Client: This site features a tryptophan in a loop, with helices contributing most of the surface around it. The target is a UPF0337 protein from Alphaproteobacteria, possibly one domain of it, and the binder is a nanobody.

Target: MPPKSPPILYKVELMPRPFSLQSNKARRNVMDWNRVEGNWKQMKGKIKEQWGKLTDDDLDQIAGKRDQLEGKIQERYGIARDRARRDIDDWYGNQTWH

Starting nanobody: QVQLVETGGGLVQAGGSLRLSCAASGNNSDIGTMGWYRQAPGKQRELVAAINYYGKIKYADSVQGRFTISRDNAKNAVYLQMNSLTPEDTAVYFCNAGEHFGFQPGSGDQYWGQGTQVTVSS

Modelled complex:
Amino acid sequence: MPPKSPPILYKVELMPRPFSLQSNKARRNVMDWNRVEGNWKQMKGKIKEQWGKLTDDDLDQIAGKRDQLEGKIQERYGIARDRARRDIDDWYGNQTWH
Amino acid sequence: QVQLVETGGGLVQAGGSLRLSCAASGNNSDIGTMGWYRQAPGKQRELVAAINYYGKIKYADSVQGRFTISRDNAKNAVYLQMNSLTPEDTAVYFCNAGEHFGFQPGSGDQYWGQGTQVTVSS
């Protein structure tokens, strides 16, 4: 096996972030979810783009409710609900609000 | 805490194919997005392809239709099938993994492999 070489981009290696940063992001996202619910018609398209297994009927049943979105992602992707919740927080934190 | 191990690089004739593999080891339960970047000498690193935990894929325009990314979530492994290679594909290819499922670098944790050389001769 050839010897390991450090990546030429060593400076871009990121340390794992503390759980407190992730927790703060998740807490803030939960408090702000009303923006998604109030803009559900626009948000459906963005959510379907990200989670393509969600059907139009799924999106209608979700109706902007976060717990329903978590459950449908869990159902369609077969993942734990806490994983779906974390990924929804990440998606929400990357949205631009106008 | 996550180590990425790349395999499959090498020398190939133009028009040929290679398959890159990358598997994560260590504490890898939080990996959301995996992908491949490449860097040719004297150039900036560029995204080649990425795939998130939910199967959404992004390709660089220059490889669309020639490269196929896939992922095994159970193994936290990502694969890049590279067909119709040209000398312009010559680069060091780096495996990347991050906790977020988006395709842009963010404030979340990211991990990088050591790189594997791909050389395409004319």

Consultant: That tryptophan is the target's W51, with nanobody residues Y54 and F101 against it. Numbering is sequential along each chain, with no antibody scheme. All structures here are computed, and every binding effect is predicted by rating a modelled interface. Each step mutates the template, the best design so far.

Client: What does I31L/Y111K do, in CDR1 and CDR3?

Consultant: It scores level with the template, which stays. Residue 31 hydrogen-bonds to the target's R83 through its backbone, which leucine offers just as isoleucine does. The binder shifts, but neither residue at 111 holds a stable contact.

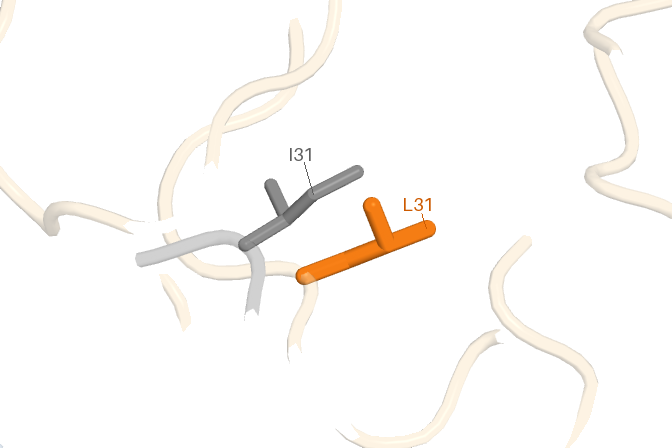
I31L, with no target residue near enough to draw; close-ups show old side chains in gray, new ones in orange and target residues in blue. Dashes in these pictures mark polar contacts in a single prediction; the text follows the consensus of the predictions, so the two can differ.

Client: And Y53I/Y54I, in CDR2?

Consultant: The pair is predicted to impair binding and is dropped. Y53 lies against the target's I79 and R83. Y54 nestles among the target's W51, I73, Y77 and I79 and hydrogen-bonds to D87. With two isoleucines, no reliable binding arrangement emerges. Losing the rings and the bond to D87 could explain that, but the two effects cannot be separated.

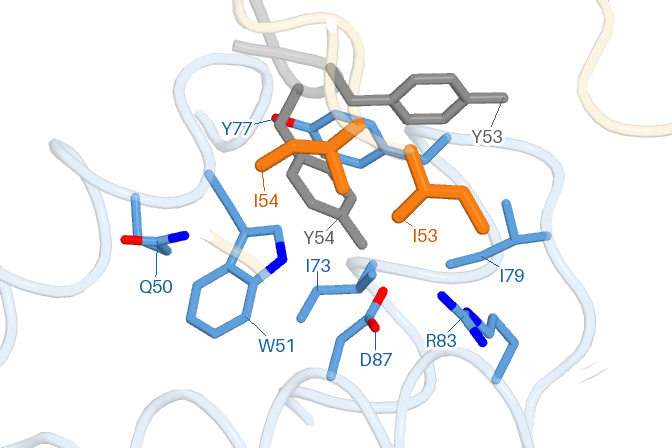
Y53I/Y54I with target residues including W51, Y77, I79, R83 and D87.

Client: How about Y54L/Y111D?

Consultant: This scores below the template and cannot be placed with confidence. Leucine is hydrophobic but offers the target's D87 no hydrogen bond. Since the binder's Y111 has no regular partner, position 54 is the likelier cause, though that is an inference.

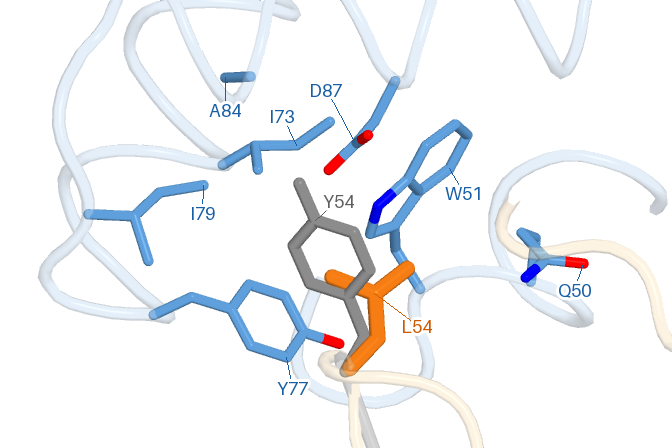
Y54L laid onto the earlier pose, with the target's W51, I73, Y77, I79 and D87.

Client: What about Y54R alone?

Consultant: It is expected to reduce affinity, so tyrosine stays. Arginine could in principle pair with the target's D87, yet the model finds no dependable pose. A flexible, charged chain probably suits the hydrophobic surroundings poorly.

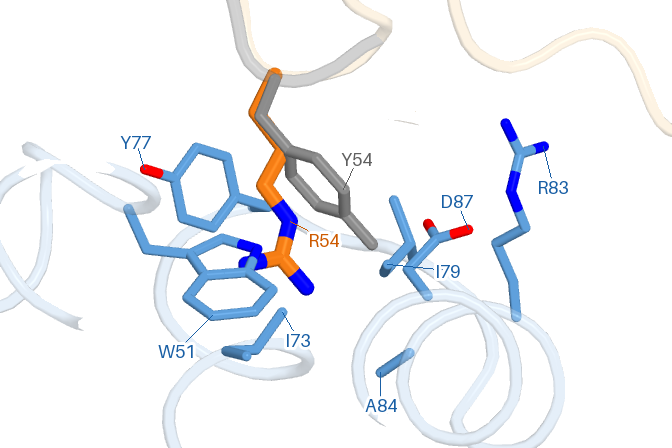
Y54R laid onto the earlier pose, with the target's W51, Y77, I79 and D87.

Client: What comes of D109N, in CDR3?

Consultant: Predicted binding is essentially unchanged, and the mutation is not kept. The aspartate rests on the target's P16, while asparagine has no lasting contact. The binder moves, and its K56 stops packing against the target's E49. Neither contact seems to be worth much.

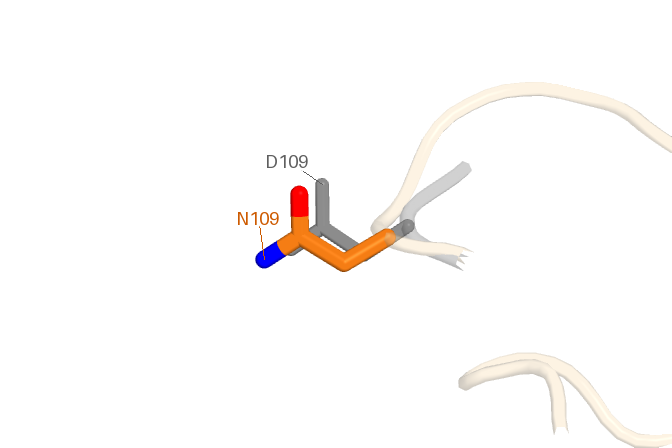
D109N with the old binder laid onto the new pose and no target residue close enough to draw.

Client: And K56V, in CDR2?

Consultant: K56V is predicted to improve binding and becomes the template. Lysine lies along the target's E49 and Q50, forming a salt bridge with E49. Valine keeps only Q50, and as the binder shifts, its Y54 leaves the target's I73. These losses do not explain the gain. Possibly the salt bridge barely repays the cost of shedding water and restraining a long side chain.

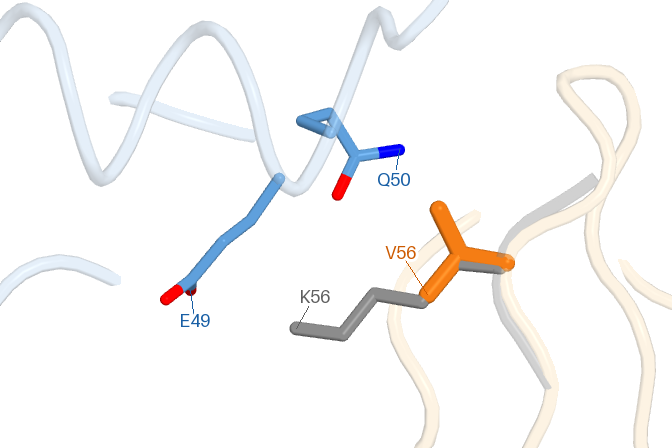
K56V beside the target's E49 and Q50, with the old binder laid onto the new pose.

Client: What happens with Y54F?

Consultant: It scores far below the template, with no trustworthy pose, and is discarded. Phenylalanine retains the ring that meets the target's W51, Y77 and I79 and lacks only the hydroxyl. That points to the hydrogen bond with the target's D87 as a key anchor.

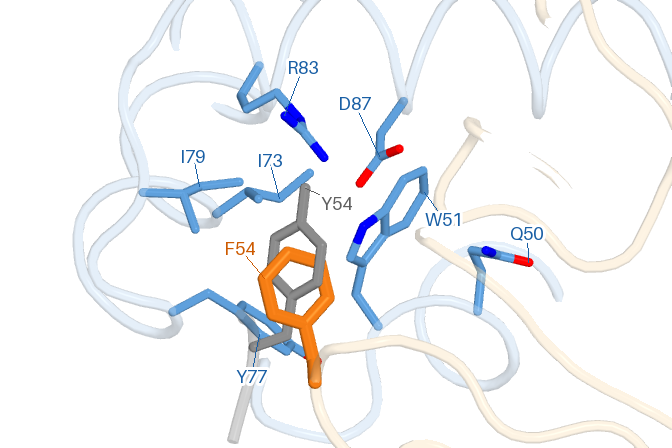
Y54F with target residues including W51, Y77, I79 and D87.

Client: How does V56G/F101L fare, across CDR2 and CDR3?

Consultant: Affinity is expected to fall, so the template stands. Glycine loses valine's contact with the target's Q50. F101 spreads over the target's Q50, W51, D87, D90 and W91, whereas leucine retains just D87 and the backbone hydrogen bond to D90. The binder's Y54 regains I73 in the shifted pose. Losing a broad ring against the tryptophans looks costly, but glycine may share the blame.

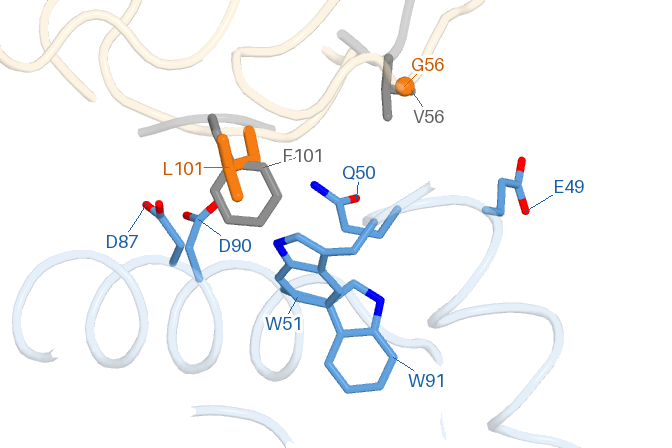
V56G/F101L with target residues including Q50, W51, D87, D90 and W91.

Client: And V56K with Q110H in CDR3?

Consultant: That combination scores below the template and is set aside. Lysine trades valine's Q50 contact for the salt bridge to the target's E49, and the binder's Y54 again reaches I73. Position 110 holds no stable contact either way. The result fits the earlier preference for valine, although histidine could contribute.

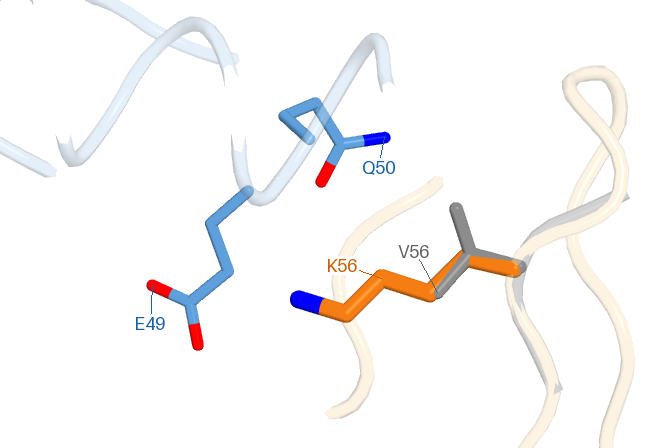
V56K beside the target's E49 and Q50, with the old binder laid onto the new pose.

Client: What about Y54F with G102A in CDR3?

Consultant: The pair is predicted to impair binding severely and is not adopted. G102 only grazes the target's D90 and N94, and the variant has no convincing pose in which to judge alanine. Y54F alone causes a similar drop, so the missing bond to the target's D87 may be explanation enough.

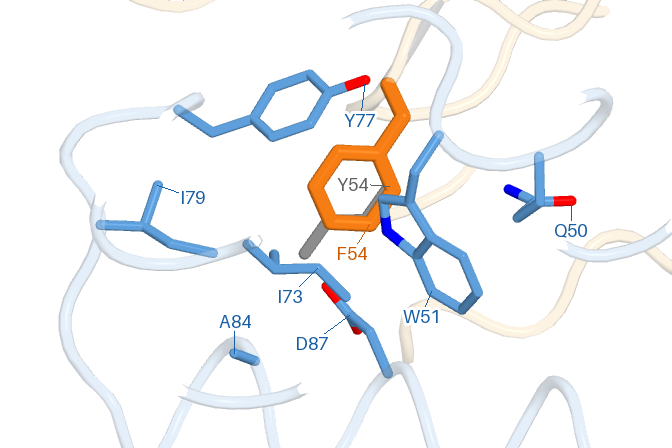
Y54F laid onto the earlier pose, with the target's W51, Y77, I79 and D87.

Client: What does Q104N do, also in CDR3?

Consultant: It scores about the same, leaving the template as it is. Glutamine brushes the target's N94, and the shorter asparagine loses that touch as the binder shifts. The contact appears dispensable.

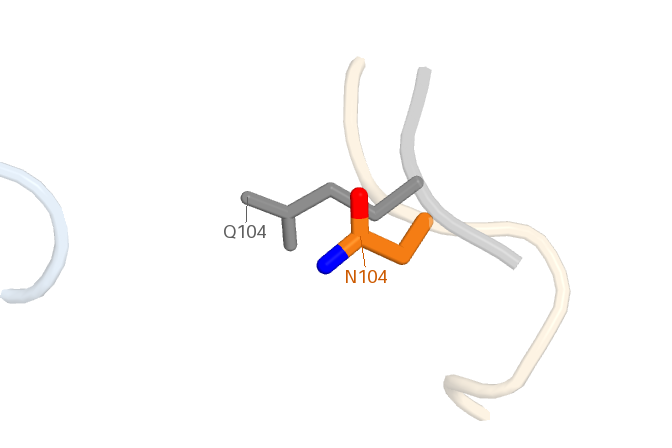
Q104N with the old binder laid onto the new pose and no target residue within drawing range.

Client: And G102L?

Consultant: This mutation is expected to enhance affinity and is carried forward. Where glycine hardly reaches the target, leucine packs against its N94. The binder resettles, and its F101 gives up both packing and a backbone hydrogen bond with the target's D90. Covering more of that helical surface with a nonpolar side chain apparently outweighs the loss.

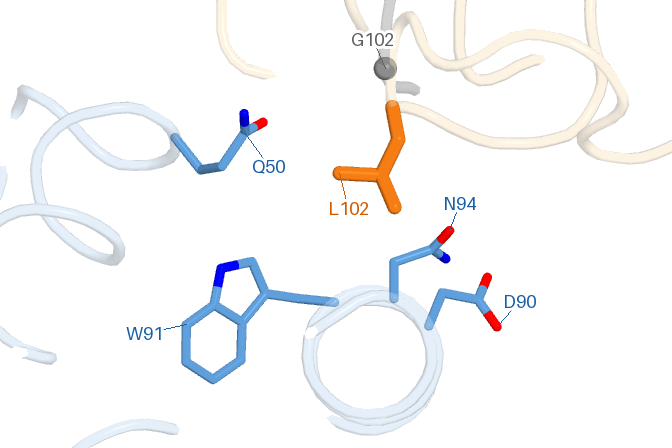
G102L with the target's Q50, D90, W91 and N94, the old binder laid onto the new pose.

Client: How about N52T in CDR2, together with Q110M?

Consultant: It scores far below the template and is dropped. The binder's N52 hydrogen-bonds to the target's Q50, while Q110 has no regular partner. The variant cannot be positioned reliably. Threonine may be too short to keep that bond, but neither mutation is tested alone.

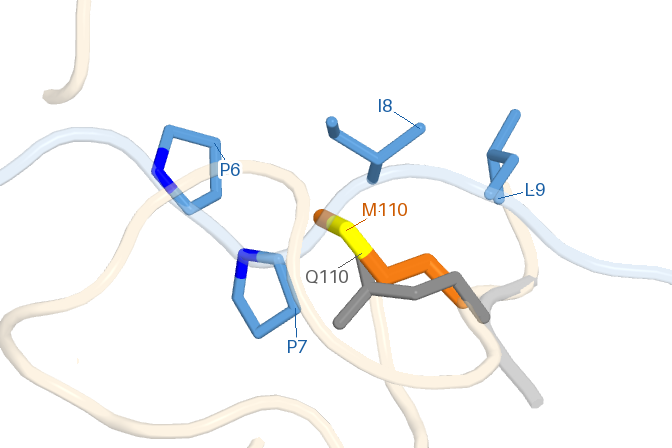
Q110M laid onto the earlier pose, near the target's P6, P7, I8 and L9.

Client: What is the result of Y53I/Q104D?

Consultant: Binding is predicted to improve, making this the template. Isoleucine keeps tyrosine's contact with the target's R83 but not I79, and aspartate loses glutamine's light touch on N94. In the shifted pose, the binder's D30 and E99 gain backbone hydrogen bonds to R83, and Y54 recovers I73. That reseating may account for the gain, though neither mutation can claim it alone. It also suggests that Y53I/Y54I suffered mainly from position 54.

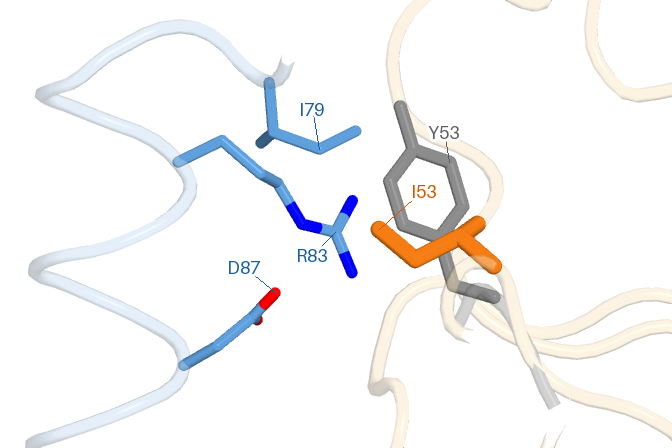
Y53I with the target's I79, R83 and D87.

Client: And D30A in CDR1, with Y54H?

Consultant: A large reduction in affinity is expected, so both original residues stay. D30 has a salt bridge to the target's R86 besides its backbone bond to R83, and alanine cannot supply the charge. Histidine can hydrogen-bond, but it is shorter than tyrosine and may not span from the target's W51 and Y77 to D87. No credible pose results, and either mutation could be responsible.

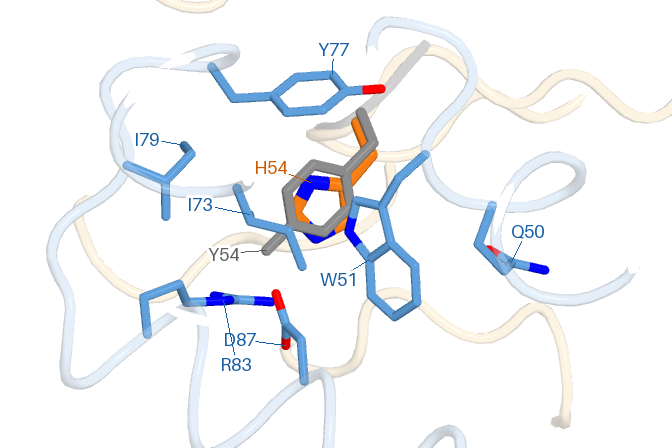
Y54H laid onto the earlier pose, with the target's W51, I73, Y77 and D87.

Client: What about H100A/Q110D, both in CDR3?

Consultant: It scores above the template and replaces it. Histidine's hydrogen bond to the target's D90 disappears, and alanine only skims R83. Position 110 still has no stable contact. The binder shifts, but the contacts do not explain the gain or show which mutation provides it.

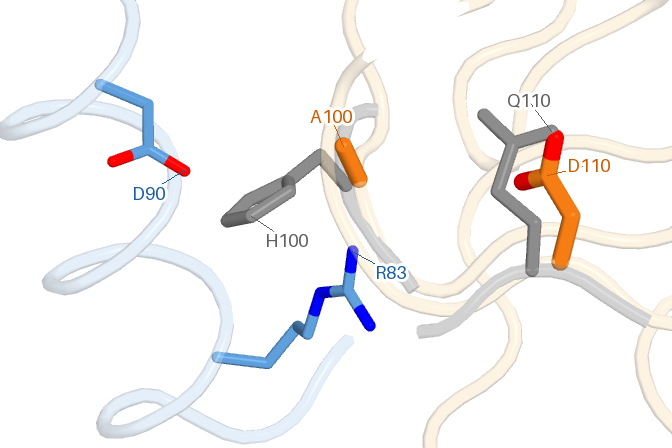
H100A/Q110D with the target's R83 and D90.

Client: Which design comes out best overall?

Consultant: The one carrying Y53I/K56V/H100A/G102L/Q104D/Q110D. It scores far above the starting nanobody, and its interface is predicted with confidence.

Final nanobody: QVQLVETGGGLVQAGGSLRLSCAASGNNSDIGTMGWYRQAPGKQRELVAAINIYGVIKYADSVQGRFTISRDNAKNAVYLQMNSLTPEDTAVYFCNAGEAFLFDPGSGDDYWGQGTQVTVSS

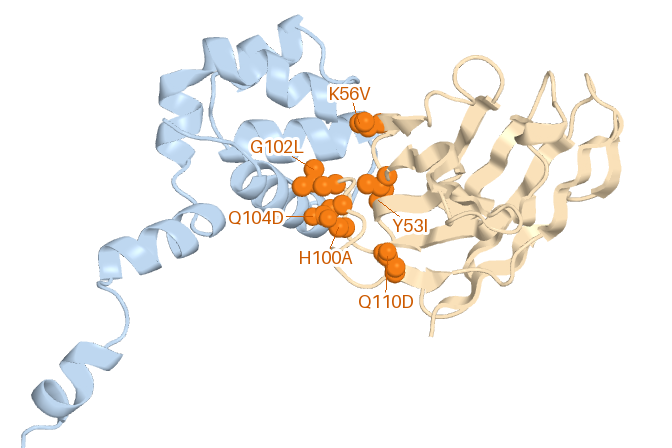
The final complex, with the target pale blue, the binder pale orange and side chains that differ from the start as orange spheres.

Client: So what does this target want from a binder?

Consultant: The predictions favor, above all, tyrosine at binder position 54, its ring among the target's W51, I73, Y77 and I79 and its hydroxyl bonded to D87. They favor compact valine at 56 against the target's Q50, and leucine at 102 over D90 and N94.

With less direct evidence, they support phenylalanine at 101 across the target's Q50, W51, D87 and W91, and asparagine at 52. The same goes for aspartate at 30, which in the final model forms salt bridges with the target's R83 and R86, while the binder's E99 adds a backbone bond to R83.

They argue against replacing Y54, even with phenylalanine, and against choosing lysine at 56 just to pair with the target's E49. Hydrogen bonds to the target's D90 appear expendable, and little is predicted to come from conservative swaps at binder positions 31, 104 and 109.